Side-chain swaps in a minibinder against a Thomasclavelia protein

The target was an endonuclease/exonuclease/phosphatase family protein from Thomasclavelia: MNKQFKLIIKILLMIISGRYYYSILTNEYCYKFVDQKKIQNLKTNTLGIGTYNIKSLNYGKNDLKSFNKDIIDLKLDIICLQEVDKNSLRSGNFDMLKIMANSSGYCYYYFYPTMWILSGYYGLGILSKYSIIEVMAQRLPNSIIREPRILTRTKLYFNEQIINIYNTHLTYADNQYRIKQMDYVKKHVDFNSYSILAGDFNSFKMNNKFKMEGVKCINENKKYKTFCEFAAPDNIFYADFFELKNCGLKKSSFSDHDLLYGEFFLKG

The starting binder had 84 residues: MSYEIRTVTVLGHRVPVRIYHVSERETIYEVPDNPKALQKEFQFDPERVRREYAKALGVDPSLTRSGIIDDNGLLVAARKRRRR

Co-folded model of the target and the binder:
């Protein structure tokens, strides 16, 4: 009784507080965008990609200028974001991703909700200079009382190729479930296509359980200490269709995670 | 990286904590052997455990994050507000 009773009370408190598991009713979704306007490319095969846990623009502080400052000189084509609020009271009740896209010059964006947070939403996001033709999210293995986690796939047009940009944010609270979530990601990311996987893997001591056999990544050797200058939970994995030309870390002016980025050449 | 050790009491358990002063604004508190009772409570209510560690360490709980390191350890990251 005591453990099941505590679980029931915790679920009731989550409902009362406005914390609702947004994807609790479905395990996945996929939306295709017909008649998307295609952006004319500038005859380049180079693609700049970043991953950035933005800590909801520092909870109630509008650090939009700080975000713009962090990314302006990187000229990234695609930014995968974790910890994004949308119309939440704690962040000032605005469409965070939309305003970020408009102020930073990204024509395309999509917000992937994972849960309610006090009248608003919380989840993942993507900013893109290239048109989005499909969005998909899959629910990751998790306990019923834990913050919902998802794997997202955004299909983009780039130089008449369709590329797959995956994004994820693994659990911090349970090592067994984090491993199960990574195993799910390994199984469901298609690295036999033009695919890149970016995210916050929350593996503070990156080990073999968070590597992908036969798949290259930027932060394999923990060179980039993207969390509090101490740990390397953030990474970008990429298929053999991409050649890494440049990569680095941009120190955040507001978040406890730094931005990890890579510049990729599309072979062929 | 060098660290100092301070023993604190968290929910009735005396716990040695490794303290890393990573930068002027970032301090990492590492608990390599978190007591089993607190490991169980973290599985159930990680926010409570984070706040109790923050209180015992004398840091603002609203400026902390926590996470499991390895199988037995806990990490609490504390950030100071930026100086004006």
């Amino acid at each position: 009784m005591n453990k099941q009773f505590k679980l029931i009370i915790k679920i009731l408190l989550m409902i009362i507080s406005g914390r609702y598991y947004y994807s609790i009713l479905t395990n996945e979704y996929c939306y295709k965008f017909v008649d998307q306007k295609k952006i004319q490319n500038l005859k380049t095969n180079t693609l700049g990609i970043g991953t950035y846990n933005i800590k909801s623009l520092n909870y109630g502080k509008n650090d939009l200028k700080s975000f713009n400052k962090d990314i302006i000189d990187l000229k990234l084509d695609i930014i995968c974001l974790q910890e994004v609020d949308k119309n939440s009271l704690r962040s000032g009740n605005f469409d965070m991703l939309k305003i970020m896209a408009n102020s930073s010059g990204y024509c395309y964006y999509y917000f992937y909700p994972t849960m309610w947070i006090l009248s608003g939403y919380y989840g993942l996001g993507i900013l893109s200079k290239y048109s989005i033709i499909e969005v998909m999210a899959q629910r990751l293995p998790n306990s019923i009382i834990r913050e919902p986690r998802i794997l997202t796939r955004t299909k983009l047009y780039f130089n008449e190729q369709i590329i797959n940009i995956y994004n994820t944010h693994l659990t911090y609270a349970d090592n067994q479930y984090r491993i199960k979530q990574m195993d799910y990601v390994k199984k469901h990311v298609d690295f036999n296509s033009y695919s890149i996987l970016a995210g916050d893997f929350n593996s503070f001591k990156m080990n073999n359980k968070f590597k992908m056999e036969g798949v290259k990544c930027i932060n394999e050797n923990k060179k980039y200490k993207t969390f509090c200058e101490f740990a390397a939970p953030d990474n970008i994995f990429y298929a053999d269709f991409f050649e890494l030309k440049n990569c680095g870390l941009k120190k955040s002016s507001f978040s406890d995670h730094d931005l990890l980025y890579g510049e990729f050449f599309l072979k062929g | 990286m060098s660290y100092e050790i301070r023993t604190v009491t968290v929910l009735g358990h005396r716990v040695p904590v490794r303290i890393y002063h990573v930068s002027e604004r970032e301090t990492i508190y590492e608990v390599p052997d978190n007591p089993k009772a607190l490991q169980k409570e973290f599985q159930f209510d990680p926010e409570r455990v984070r706040r109790e560690y923050a209180k015992a360490l004398g840091v603002d709980p609203s400026l902390t994050r926590s996470g499991i390191i390895d199988d037995n350890g806990l990490l609490v990251a504390a950030r100071k507000r930026r100086r004006r």

The site consisted mostly of target loops. Binder strands covered the target's Phe204, Phe227 and Phe230, while the first binder helix met target Tyr172, Ala173 and Leu7. Charged target residues, including Arg178, Lys205 and Glu229, lay alongside these patches.

All structures and binding effects here, however plausible, were computed and not measured. Each mutant was compared with the template, meaning the best design up to that point.

1. After A77W, the binder was predicted to hold the target about as tightly as the template did. Alanine on the fifth strand already touched target Phe227. Tryptophan also reached Cys228 and Asp256, but the wider contact brought no evident benefit, and alanine stayed.

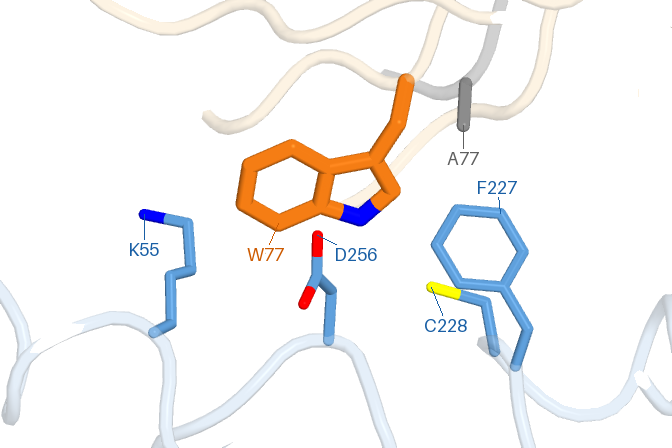
A77W, with the old side chain gray, the new one orange, and target Lys55, Phe227, Cys228 and Asp256 blue. Only one of the repeated predictions is pictured each time, with dashes for its possible hydrogen bonds; a bond that most other predictions lack is treated as absent in the text.

2. Calculations indicated that I28A with I69D strongly favored complex formation. On the fourth strand, Asp69 kept isoleucine's contact with target Phe204, adding a salt bridge to Lys205 and a backbone hydrogen bond to Arg178. The binder's smaller Ala28 still touched target Phe230. An acid plausibly suited the basic surroundings of position 69, though neither swap was tested alone. This mutant became the template.

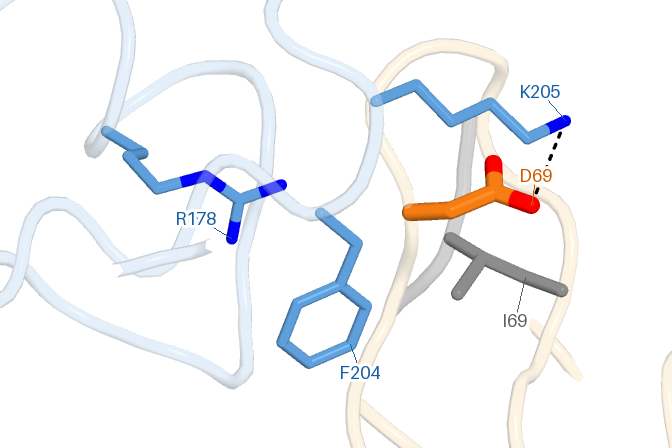
I69D beside target Arg178, Phe204 and Lys205.

3. F42Y with N72G rendered the binder more potent in predicted binding. Tyr42 lay against target Tyr172 and Ala173 as phenylalanine had, and position 72 only grazed target Asn175 either way. Elsewhere, binder Pro46 and Ile68 gained contact with target Ala173, while Asp69 lost its salt bridge and bonded to the backbone of target Phe204. No clear cause stood out, and both swaps were carried forward.

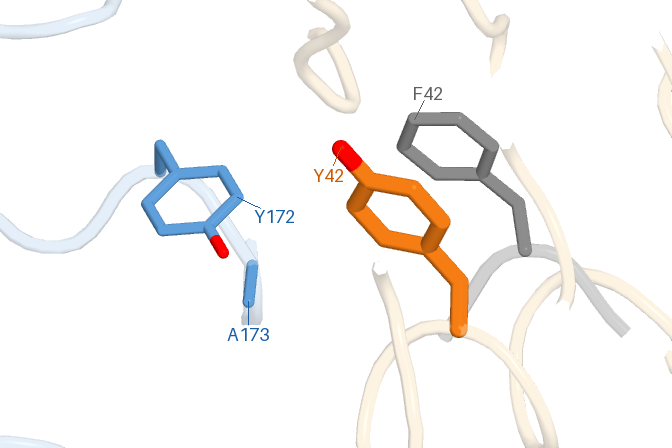
F42Y beside target Tyr172 and Ala173.

4. The swaps were S23K and F44M, and the predicted hold was looser. Lys23 gave up serine's hydrogen bond to target Glu229. In the first helix, Met44 still touched target Leu7 and reached Ile145, but lacked the ring's packing against Lys6 and Lys10. Either loss could have mattered.

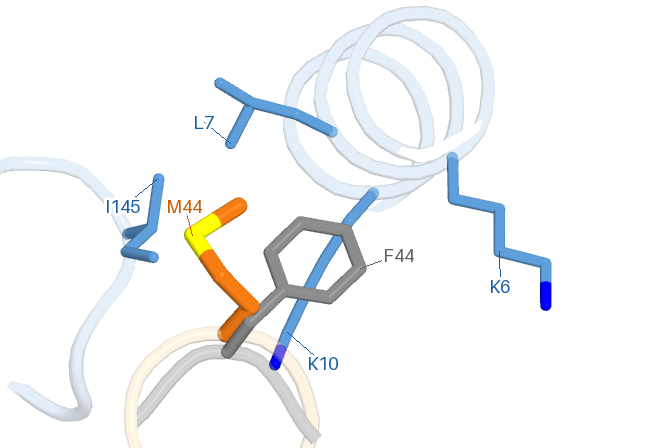
F44M among target Lys6, Leu7, Lys10 and Ile145.

5. Versus the template, the Q43R and I68W mutant was predicted to be a far weaker binder. Arg43 gained a salt bridge to target Asp174. Trp68 still bonded to target Tyr172, but without isoleucine's backbone-to-backbone pairing. The bulky ring may have disturbed the fourth strand enough to outweigh the new contacts.

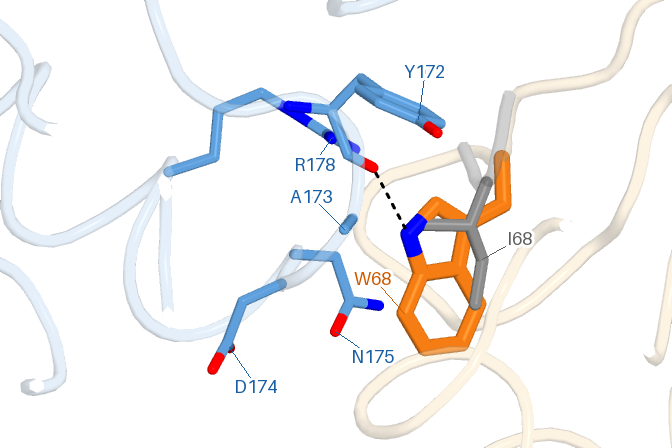
I68W near target Tyr172, Ala173, Asn175 and Arg178.

6. After V22R and F44R, the modelled binder held on far more loosely than the template. Val22, on the second strand, had rested against target Glu229 and Phe230, and Phe44 against target Lys6, Leu7 and Lys10. Both arginines made only glancing contact, suggesting that long, charged chains were poor replacements for this hydrophobic packing.

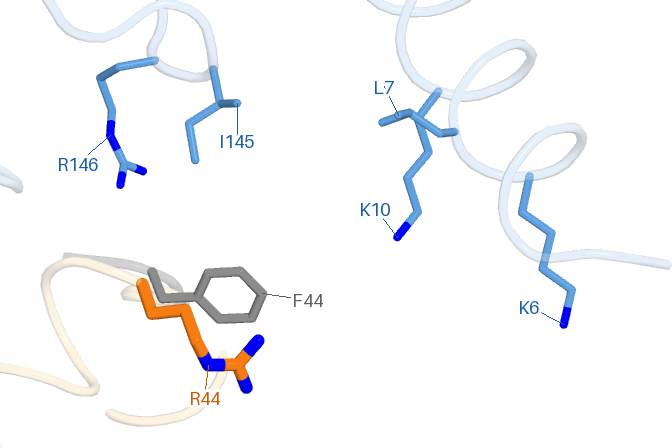
F44R with target Lys6, Leu7, Lys10 and Arg146.

7. Calculations indicated that Y42F with D69N was roughly neutral toward complex formation. Phe42 kept the same partners, whereas Asn69 touched only target Lys205 and lost aspartate's hydrogen bonds. Neither the hydroxyl nor the charge appeared essential, although a new salt bridge from binder Glu41 to target Lys6 may have compensated. The template was unchanged.

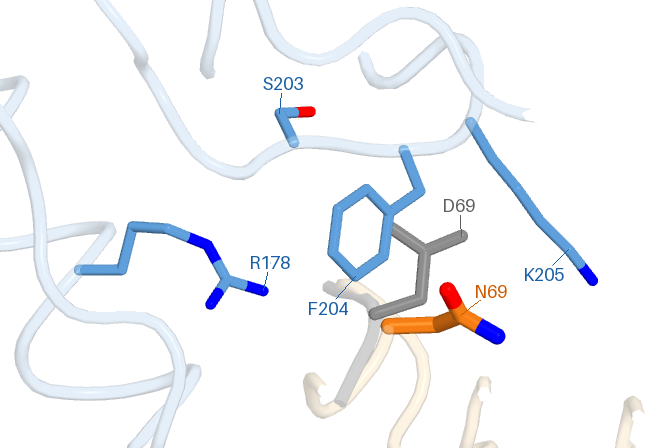
D69N near target Arg178, Ser203, Phe204 and Lys205.

8. F44I with D69V rendered the binder far less potent in predicted binding. Ile44 lost contact with target Lys6, Leu7 and Lys10. Val69 touched target Phe204 but made none of aspartate's hydrogen bonds. Since the Asn69 mutant had tolerated losing those bonds, the missing ring at 44 seemed the likelier cause, though it was not isolated.

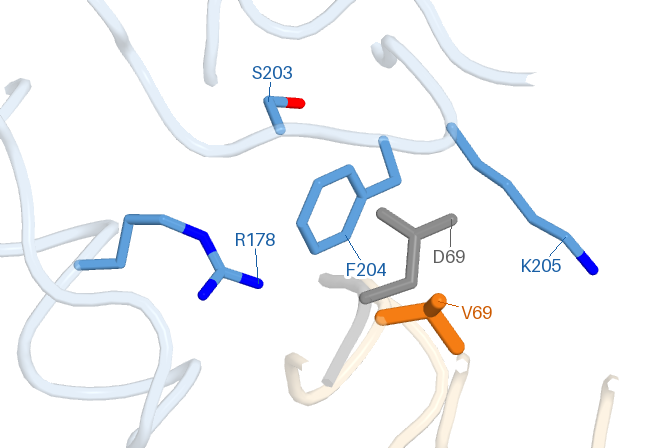
D69V near target Arg178, Ser203, Phe204 and Lys205.

9. The swaps were G67Y and D71N, and the computed hold was looser. On the fourth strand, Tyr67 pressed against target Tyr172 and Phe204, which glycine had scarcely reached. In the following loop, Asn71 lost the salt bridge to target Lys205. That loss, or crowding by the ring, may have outweighed the added packing.

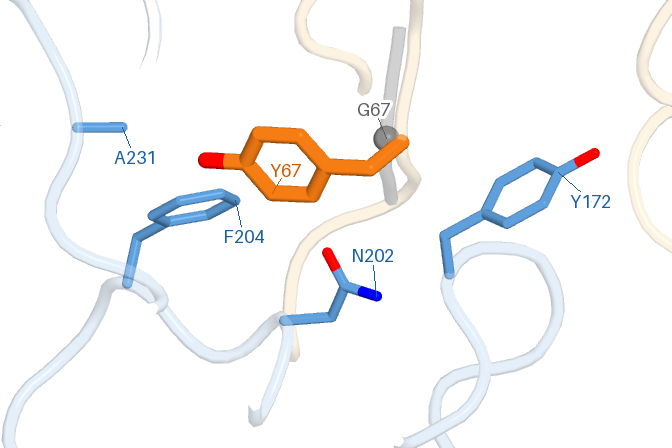
G67Y among target Tyr172, Asn202, Phe204 and Ala231.

10. Versus the template, the I68L and D71Y mutant was expected to be the weaker binder. Leu68 preserved both backbone hydrogen bonds but no longer touched target Ala173, perhaps because it branches differently. Tyr71 exchanged the salt bridge with target Lys205 for marginal contacts.

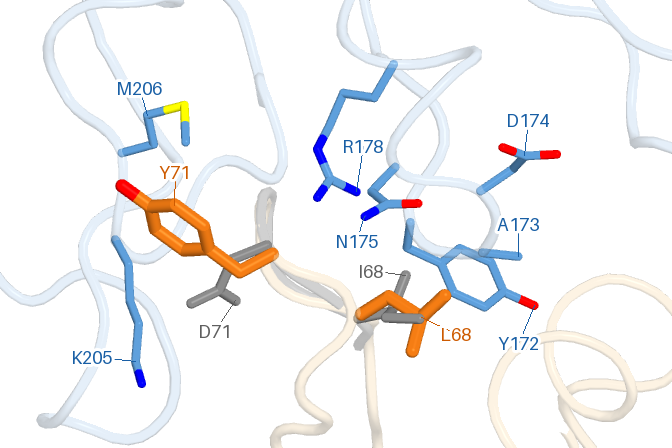
I68L and D71Y with target Tyr172, Ala173, Arg178 and Lys205.

11. After R65Y and D70F, the binder was predicted to hold on far more loosely. Tyr65 stayed against target Phe227 and bonded to Lys55. The binder's loop residue Asp70 had formed a salt bridge with target Arg178 and hydrogen bonds with Ser203 and Asn207. Phenylalanine offered packing in their place, probably a poor trade in such a polar spot.

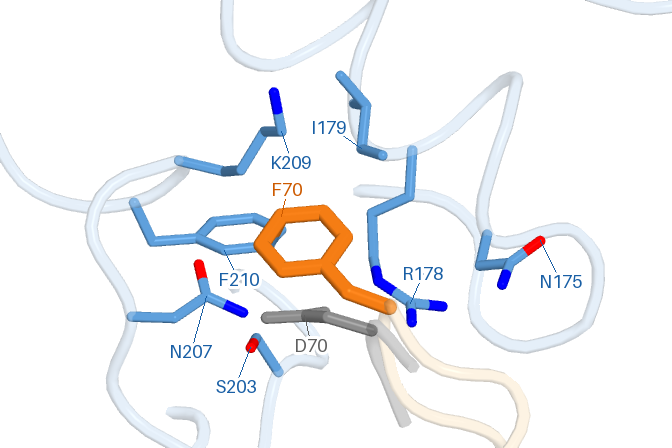
D70F among target Arg178, Ser203, Asn207 and Phe210.

12. Calculations indicated that Y42V with D45E strongly disfavored complex formation. Val42 lost the packing against target Tyr172 and Ala173 that both aromatic residues had supplied. Binder position 45 had little contact to lose, so the shorter side chain at 42 was the more plausible cause.

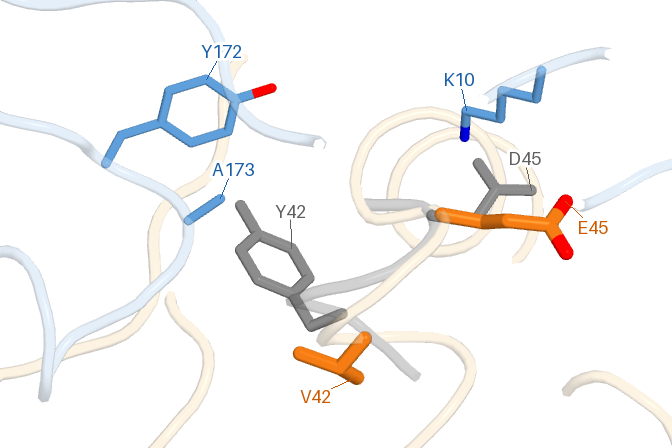
Y42V and D45E with target Lys10, Tyr172 and Ala173.

13. D69H with D70T rendered the modelled binder far less potent at binding. His69 still touched target Phe204 and Lys205, and Thr70 met Lys205, but the polar bonds of both aspartates vanished. Binder Ile68 also lost its backbone bonds to target Tyr172 and Arg178, suggesting that the disruption spread along the strand.

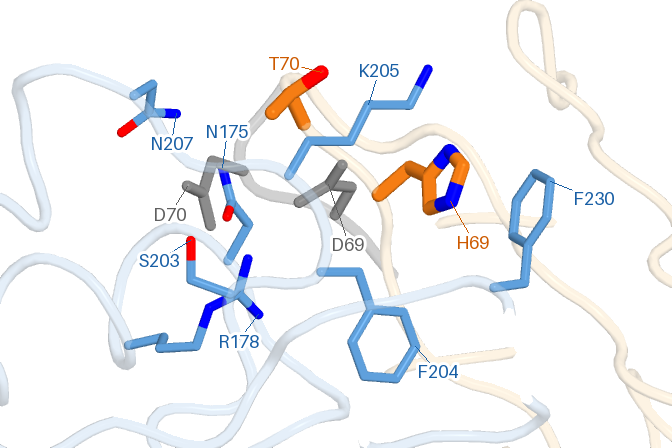
D69H and D70T near target Arg178, Ser203, Phe204, Lys205 and Asn207.

14. The swaps were E47R and L75K, and the predicted hold was far looser. On the fifth strand, Leu75 had nestled among target Phe204, Phe227 and Phe230. Lysine kept only Phe204 and sat near target Lys205, while binder Arg47 approached target Arg19. Lost hydrophobic packing and charge repulsion probably both contributed, and the binder shifted on the target.

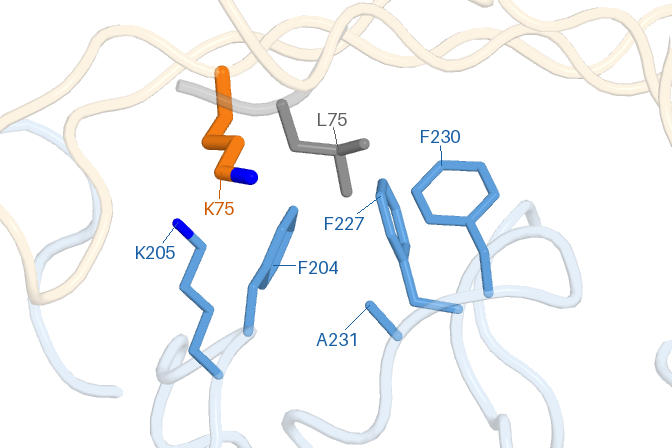
L75K among target Phe204, Lys205, Phe227 and Phe230.

15. Versus the template, the R48M and R79K mutant was predicted to be an about equally good binder. Met48 removed a positive charge near target Lys6 but found no lasting partner, and position 79 had none before or after. Both seemed peripheral, and neither swap was kept.

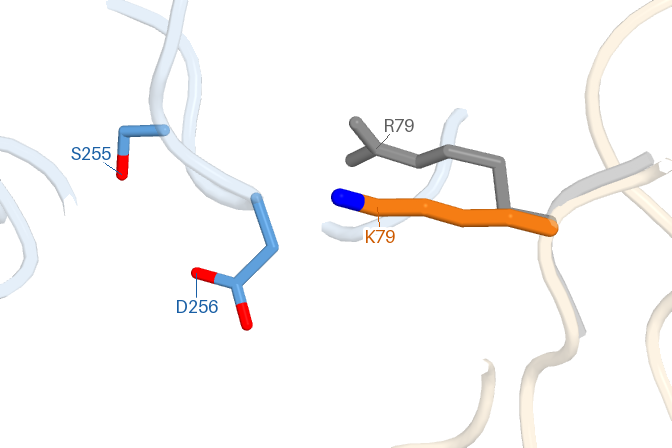
R79K with target Ser255 and Asp256.

16. After A28W and I68Q, the modelled binder held on far more loosely than the template. Trp28 extended its contacts from target Phe230 to Phe227 and Cys228. Gln68, however, lost the backbone pairing with target Tyr172 and the packing against Ala173. This echoed earlier losses at 68, although excess bulk at 28 could also have hurt.

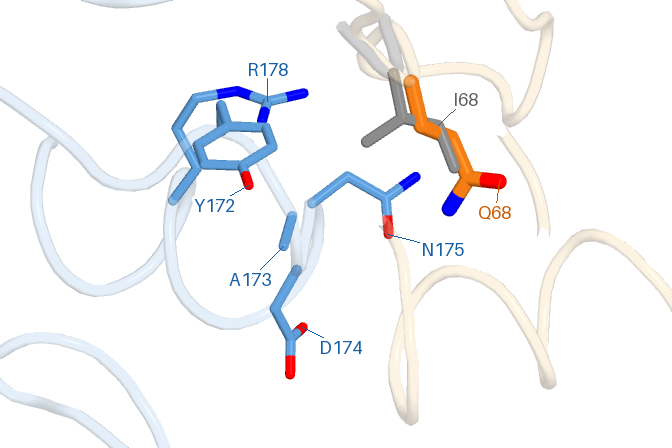
I68Q near target Tyr172, Ala173 and Arg178.

17. Calculations indicated that E26Y favored complex formation. On the third strand, glutamate had placed its negative charge beside target Glu229. Tyrosine kept the packing against target Cys228 and Glu229 and added a hydrogen bond to the backbone of Ser255. Binder Arg25 also gained salt bridges with target Glu229 and Asp258. Relieved repulsion and new bonds plausibly explained the gain, and the swap was kept.

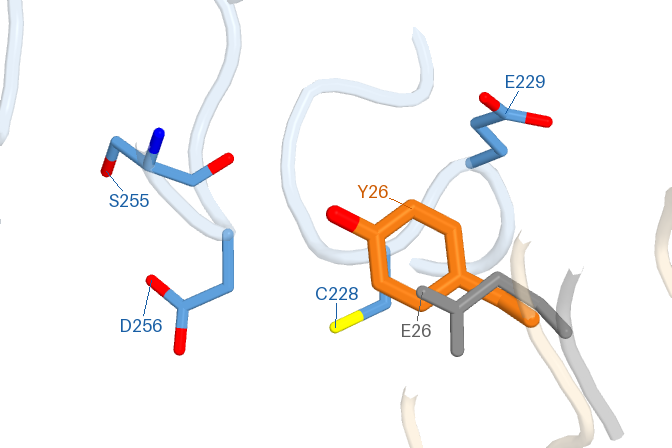
E26Y beside target Cys228, Glu229, Ser255 and Asp256.

The best design carried E26Y, I28A, F42Y, I69D and N72G, and was predicted to bind far better than the start: MSYEIRTVTVLGHRVPVRIYHVSERYTAYEVPDNPKALQKEYQFDPERVRREYAKALGVDPSLTRSGIDDDGGLLVAARKRRRR

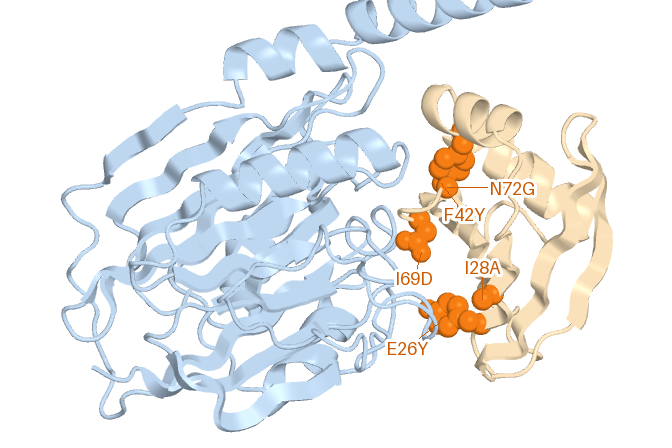
The final complex, with the target pale blue, the binder pale orange and side chains that differ from the start as orange spheres.

The predictions favored a binder with aromatic rings at 42, facing target Tyr172, and at 44, facing target Leu7, plus hydrophobic Val22 and Leu75 against the target's phenylalanines. They also favored Ile68, its backbone paired with target Tyr172, and Asp70, bonded to target Arg178, Ser203 and Asn207. Aspartate or asparagine suited binder position 69, alanine suited 28, and tyrosine served better than an acid at 26. Because most swaps came in pairs, most of these preferences remained inferences.

The predictions argued against putting positive charge into the hydrophobic contacts, removing the rings at 42 and 44, or replacing Ile68 and the loop acids at 70 and 71. Larger side chains that merely touched more of the target brought no reliable gain.